# A nanobody against a DUF4160 protein

Our target was a DUF4160 domain-containing protein from Alphaproteobacteria.

Target sequence: MMTTVTQIGKIKISVYADDHNPPHFHVASPEAVAIVRIRDVVVIGGDEAHAHVKVAIEWAKRHRERIALVWIEMNG

Starting nanobody, numbered sequentially along its chain: DVQLVESGGGLVQPGGSLRLSCAASESLSRLKNMAWYRQGPGEQRELVAVIAPEDLEVYADSVKGRFTISRDNAKNMVYLLMSNLRPEDTAVYYCNRYKREPWGQGTQVTVSS

Every structure, gain and loss described here was computed rather than measured.

## CDR2 and the surface around target Ile72

The first candidate changed leucine 56 to phenylalanine and tyrosine 59 to phenylalanine, both in the binder's CDR2 loop. Its predicted hold on the target was looser. Leu56 had nestled against the target's nonpolar Pro23, Ile38, Ala68 and Ile72, while Tyr59 only grazed target Glu65. A rigid ring may have fitted poorly at 56, but no reliable pose emerged, and the starting design remained the parent.

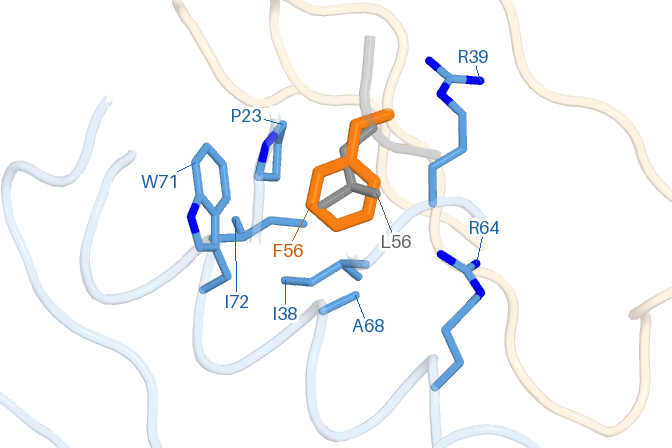
Leucine 56 (gray) to phenylalanine (orange), with target residues including Pro23, Ile38 and Ile72 in blue. Only one of the repeated predictions is pictured each time, with dashes for its possible hydrogen bonds; the text goes by what most predictions agree on, which may be fewer bonds.

Consider next asparagine 33 to isoleucine in CDR1 with valine 50 to lysine in CDR2, which greatly worsened predicted binding. Both original side chains had rested on target Ile72. The candidate could not be placed with confidence, perhaps because burying lysine's charge against a hydrocarbon side chain is costly.

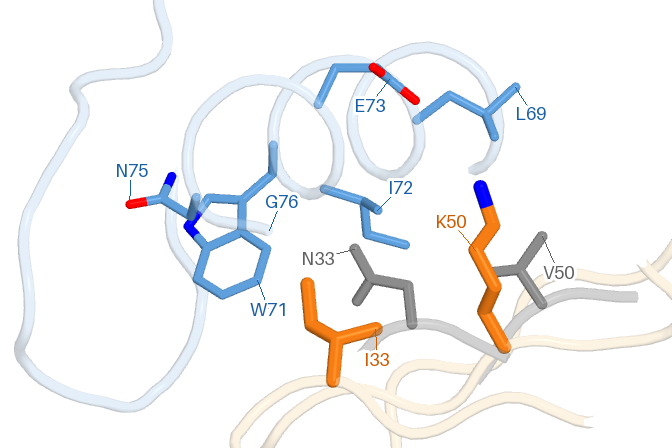
Asparagine 33 to isoleucine and valine 50 to lysine, with target Leu69 and Ile72.

Leucine 56 to isoleucine, with tyrosine 59 to tryptophan, was a predicted regression from the parent. Isoleucine kept leucine's size and greasiness but branched closer to the backbone, which may have spoiled the fit between target Pro23 and Ala68. With the new pose uncertain, the bulky tryptophan could equally have been responsible.

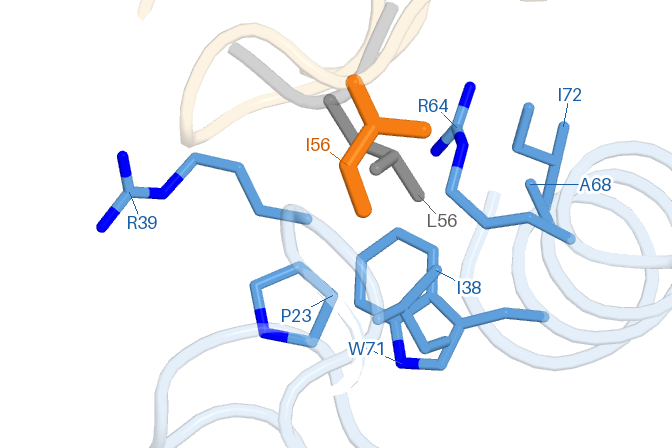
Leucine 56 to isoleucine, with target Pro23, Ile38 and Ala68.

Our model suggested that leucine 56 to valine with valine 58 to lysine severely hindered recognition. Val58, also in CDR2, had lain along a target helix at Glu65, Ala68 and Leu69. No dependable structure resulted, but the pair plausibly shortened one hydrophobic contact and put charge into another.

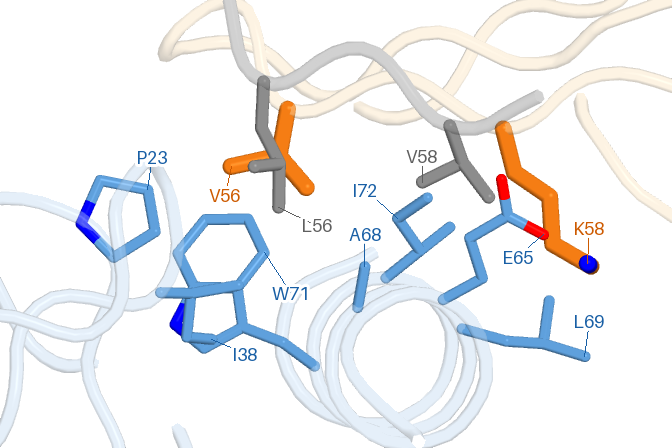
Leucine 56 to valine and valine 58 to lysine, with target Glu65, Ala68 and Leu69.

Valine 50 to glutamate, tyrosine 59 to valine and tyrosine 98 to glutamate seemed to hurt computed binding badly. In CDR3, Tyr98 had leaned on target Ile72 and Glu73 and hydrogen-bonded to the latter. The new contacts were unresolved, though acids would be expected to suit neither nonpolar Ile72 nor negatively charged Glu73.

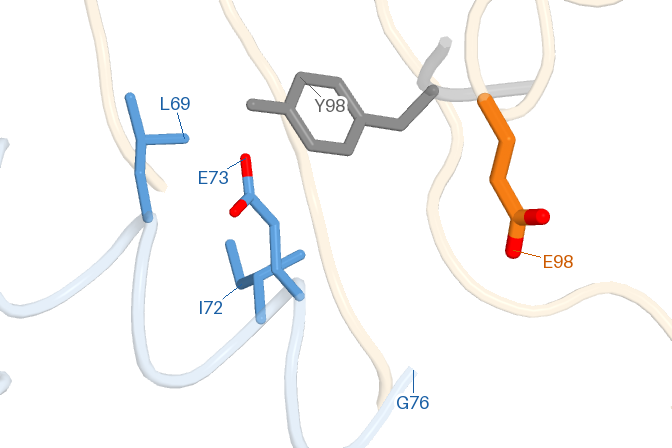
Tyrosine 98 to glutamate, overlaid on the parent's pose, with target Ile72 and Glu73.

The next change was glutamate 54 to leucine, leucine 56 to asparagine and tyrosine 59 to aspartate, all in CDR2. The predicted hold was far looser. Glu54 had met target Asn21, Pro23 and Trp71. A polar amide in Leu56's hydrophobic site was one likely cost, but three substitutions and no trustworthy pose left the cause open.

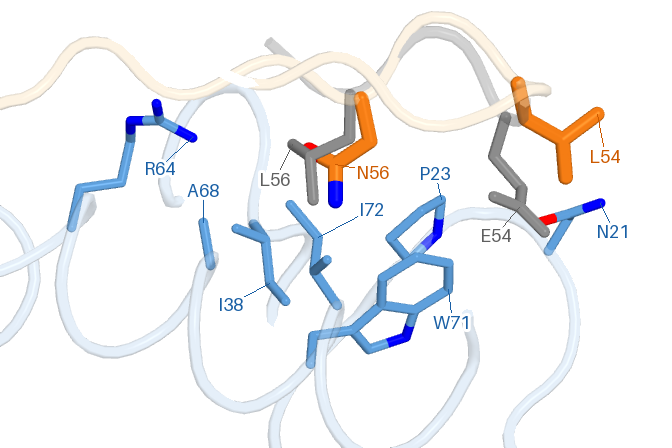
Leucine 56 to asparagine and glutamate 54 to leucine, with target Asn21, Pro23 and Trp71.

## Around target Arg39 and Trp71

Now consider methionine 34 to leucine in CDR1 with aspartate 55 to glutamine in CDR2, which improved predicted binding and became the parent. Position 34 made no steady target contact in either form. Asp55 had formed a backbone hydrogen bond with target Arg39, which Gln55 merely brushed.

Elsewhere, binder Asn33 gained a hydrogen bond to the backbone of target Ile72, binder Pro53 met target Trp71, and binder Glu54 traded Trp71 for target Pro22. Binder Leu56 and Val58 lost their packing on target Ile72 and Ala68, respectively. The substituted residues' own contacts did not explain the gain, which may have come from this resettling.

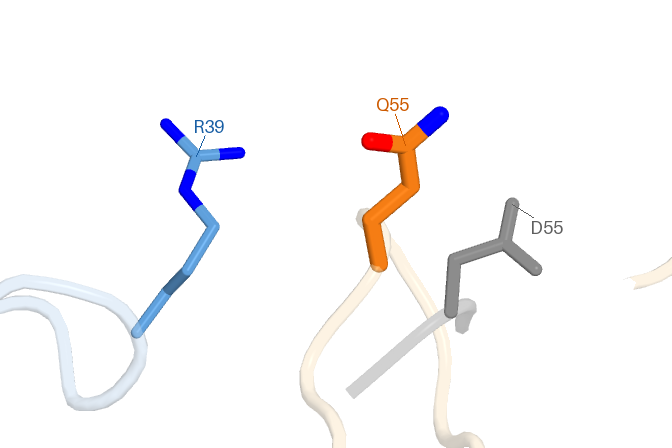
Aspartate 55 to glutamine, with target Arg39.

Leucine 31 to tyrosine in CDR1, with alanine 52 to phenylalanine and proline 53 to threonine in CDR2, was a predicted improvement on the parent. Small Ala52 had touched only target Ile72, whereas Phe52 spread across target Pro23, Trp71, Asn75 and Gly76. Thr53 gave up proline's contacts with Pro23 and Trp71, and position 31 had no steady contact before or after.

Binder Gln55 gained packing on target Pro23 and a backbone hydrogen bond to target Arg39, which binder Leu56 now reached too, while binder Asn33 and Glu54 lost some packing. Aromatic rings sit well against proline and tryptophan, so Phe52 plausibly contributed, though it was never tested alone. All three substitutions were carried forward.

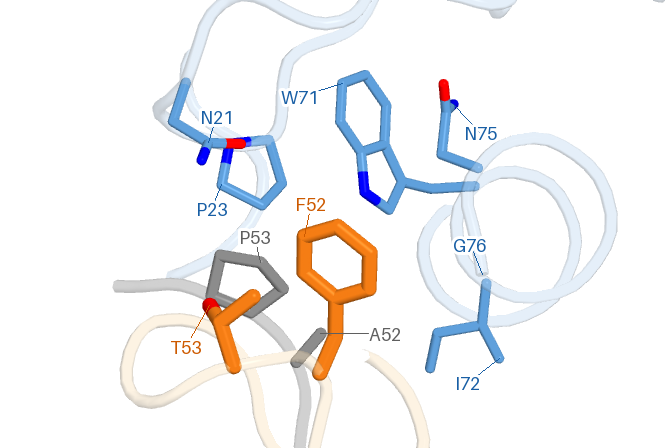
Alanine 52 to phenylalanine and proline 53 to threonine, with target Pro23, Trp71 and Asn75.

## Target Glu73 and the neighboring helical face

Our model suggested that glutamine 55 to lysine, valine 58 to alanine and tyrosine 98 to valine strongly hindered recognition. No convincing pose was found. Lysine may have been repelled by target Arg39, alanine offered less surface to target Leu69, and valine lacked a hydroxyl to offer target Glu73.

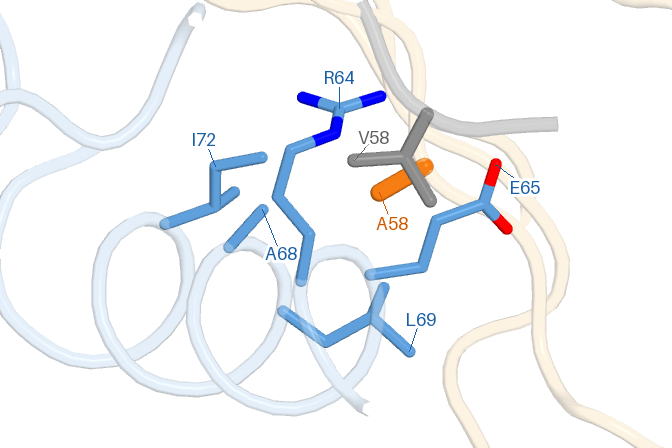
Valine 58 to alanine, with target Glu65, Ala68 and Leu69.

Asparagine 33 to tyrosine, phenylalanine 52 to proline and tyrosine 98 to tryptophan appeared to do predicted binding great harm. The substitutions removed Asn33, which had bonded to the target backbone, and the ring beside target Trp71. The binding mode was uncertain, but larger aromatics may have crowded target Ile72 while proline constrained CDR2.

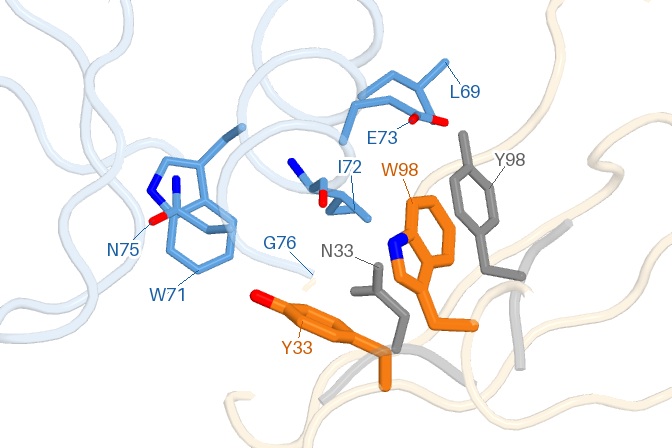
Tyrosine 98 to tryptophan and asparagine 33 to tyrosine, with target Ile72 and Glu73.

Another candidate changed lysine 32 to tyrosine, tyrosine 59 to lysine and tyrosine 98 to phenylalanine. Its modelled hold was much looser. Lys32, in CDR1, had rested on the target's terminal Gly76. Phe98 kept the ring but lacked the hydroxyl, hinting that the bond to target Glu73 mattered, although the companion substitutions and an unreliable pose prevented a firm conclusion.

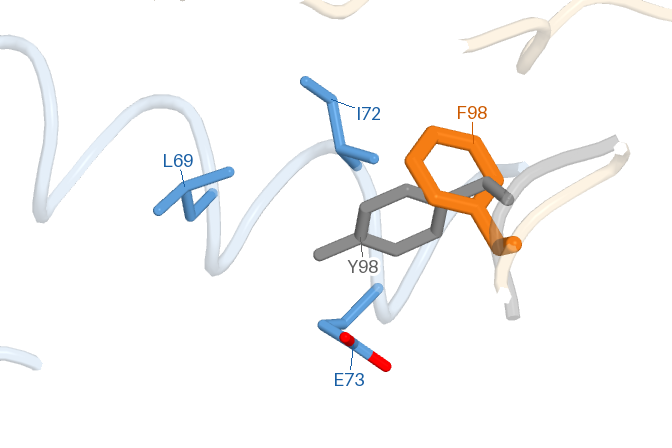
Tyrosine 98 to phenylalanine, overlaid on the parent's pose, with target Ile72 and Glu73.

Take phenylalanine 52 to isoleucine with leucine 56 to tyrosine, which sharply worsened predicted binding. In this parent, Leu56 was surrounded by target Pro23, Ile38, Arg39, Ala68, Trp71 and Ile72. Tyrosine may have overfilled that space while isoleucine lacked Phe52's flat face, though there was no credible pose to inspect.

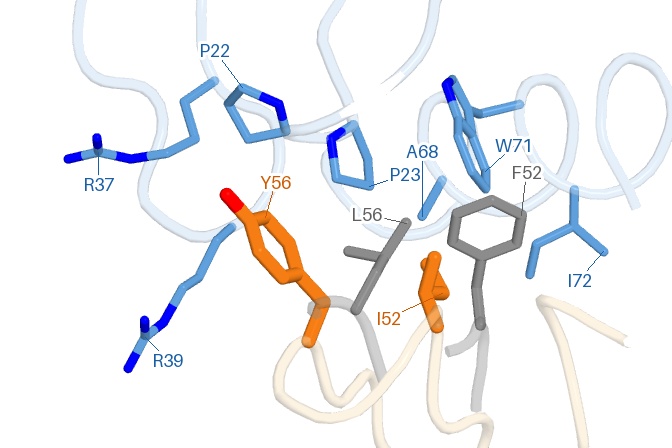
Leucine 56 to tyrosine and phenylalanine 52 to isoleucine, with target Pro23, Trp71 and Ile72.

Valine 58 to arginine, with tyrosine 98 to leucine, was a large computed step back from the parent. Compact Val58 had sat against target Glu65 and Leu69. The new geometry was unclear, but arginine, like lysine earlier, may have been too long and polar despite the nearby acid. Leucine's side chain also could not hydrogen-bond to target Glu73.

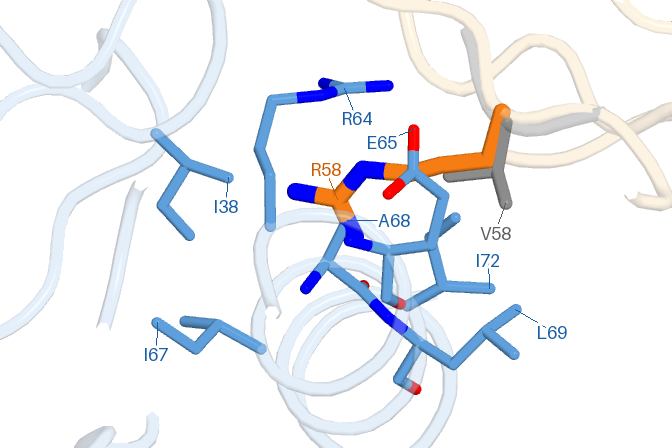
Valine 58 to arginine, overlaid on the parent's pose, with target Glu65 and Leu69.

## CDR2's hydrophobic center and polar rim

Our model indicated that glutamate 57 to tyrosine with tyrosine 59 to asparagine greatly hindered recognition. Glu57 had made a salt bridge with target Arg39 and a backbone hydrogen bond to target Arg64. Neutral tyrosine could not replace that charge pairing, a plausible cost, although the candidate's placement remained doubtful.

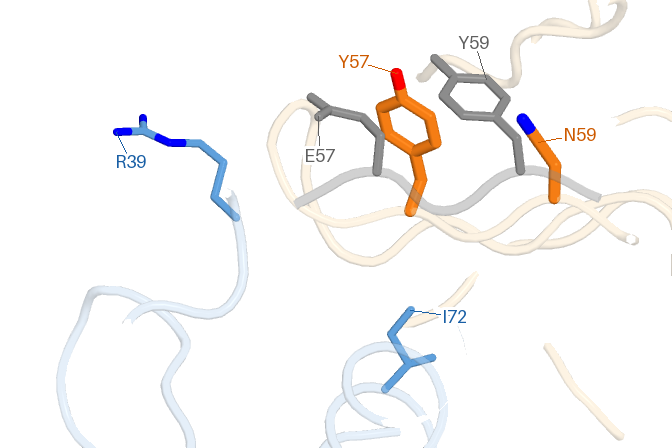
Glutamate 57 to tyrosine and tyrosine 59 to asparagine, with target Arg39 and Ile72.

Asparagine 33 to valine, valine 50 to tyrosine and leucine 56 to serine seemed very damaging to predicted binding. All three original residues had converged on target Ile72. Without a well-defined complex, we could only infer lost hydrogen bonding at 33, excess bulk at 50 or too little nonpolar surface at 56.

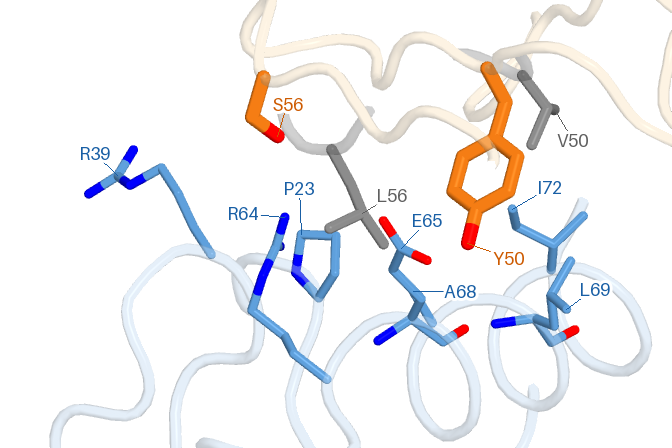
Leucine 56 to serine and valine 50 to tyrosine, with target Pro23, Ala68 and Ile72.

Then came lysine 32 to histidine, phenylalanine 52 to tyrosine and glutamate 57 to serine. The predicted hold was far looser. His32 hydrogen-bonded to the backbone of target Asn75, and Tyr52 kept most of the ring's contacts, but neither retained target Gly76. Ser57 preserved the backbone bond to target Arg64 without the salt bridge to target Arg39, from which binder Leu56 also withdrew. These losses apparently outweighed new packing by binder Asn33 and Lys99.

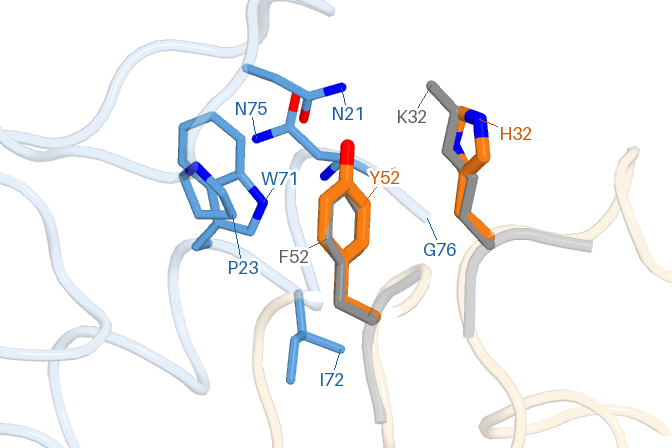
Phenylalanine 52 to tyrosine and lysine 32 to histidine, with target Trp71, Asn75 and Gly76.

Consider phenylalanine 52 to alanine, glutamine 55 to glycine and glutamate 57 to lysine, which made predicted binding much worse. Ala52 only skimmed target Trp71 and Ile72. Gly55 lost glutamine's hydrogen bonds to target Asn21 and Arg39, although binder Thr53 picked up Asn21. Lys57 kept the backbone bond but lost the salt bridge, and binder Leu56 left target Arg39 and Trp71. The damage was probably spread along CDR2.

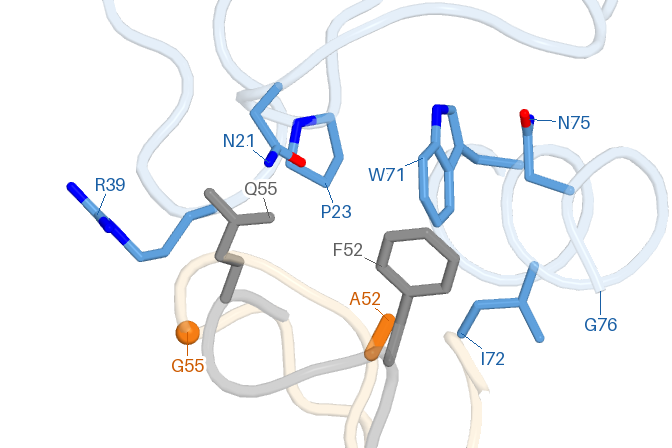
Phenylalanine 52 to alanine and glutamine 55 to glycine, with target Asn21, Arg39 and Trp71.

Valine 50 to leucine, phenylalanine 52 to leucine and leucine 56 to aspartate gave a steep predicted regression from the parent. The original trio had covered the nonpolar surface from target Pro23 to Ile72. No pose was secure, but burying aspartate there would likely be costly, and the leucines may have fitted less well.

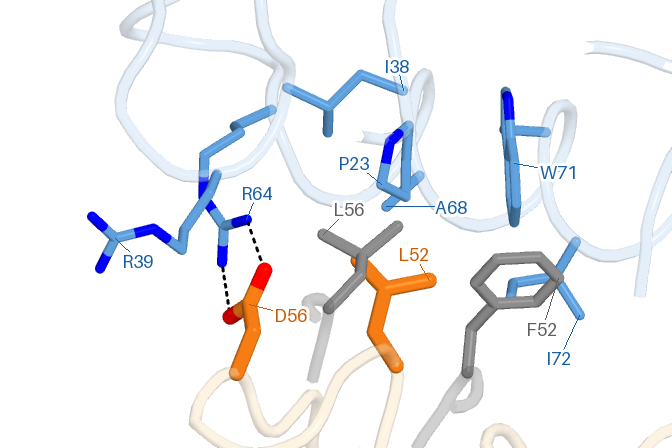
Phenylalanine 52 to leucine and leucine 56 to aspartate, with target Pro23, Trp71 and Ile72.

## The interface as a whole

The best design carried leucine 31 to tyrosine, methionine 34 to leucine, alanine 52 to phenylalanine, proline 53 to threonine and aspartate 55 to glutamine. It was predicted to bind far better than the start, with moderate confidence in the modelled interface.

Its sequence: DVQLVESGGGLVQPGGSLRLSCAASESLSRYKNLAWYRQGPGEQRELVAVIFTEQLEVYADSVKGRFTISRDNAKNMVYLLMSNLRPEDTAVYYCNRYKREPWGQGTQVTVSS

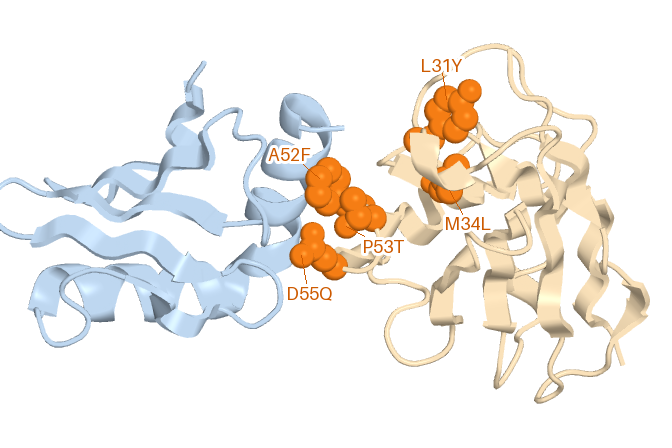
The final complex, with the target pale blue, the binder pale orange and side chains differing from the start as orange spheres.

So what did this target want? The predictions favored a closely fitted hydrophobic center in the binder's CDR2: compact valines at 50 and 58 against the target helix, leucine at 56, and phenylalanine at 52 against target Pro23 and Trp71.

Around that center, they favored matched polar partners. The binder's amides Asn33 and Gln55 bonded to the target's Ile72 backbone and Asn21, respectively, and its acidic Glu57 paired with target Arg39. Binder Tyr98 and Lys99 engaged target Glu73, while framework Lys64 paired with target Glu65, though neither lysine was varied.

Because substitutions always came in groups, each preference remained an inference. Still, the predictions consistently went against candidates that put charge at 50, 56 or 58, reshaped Leu56, replaced Phe52 or Tyr98, or removed the acid at 57.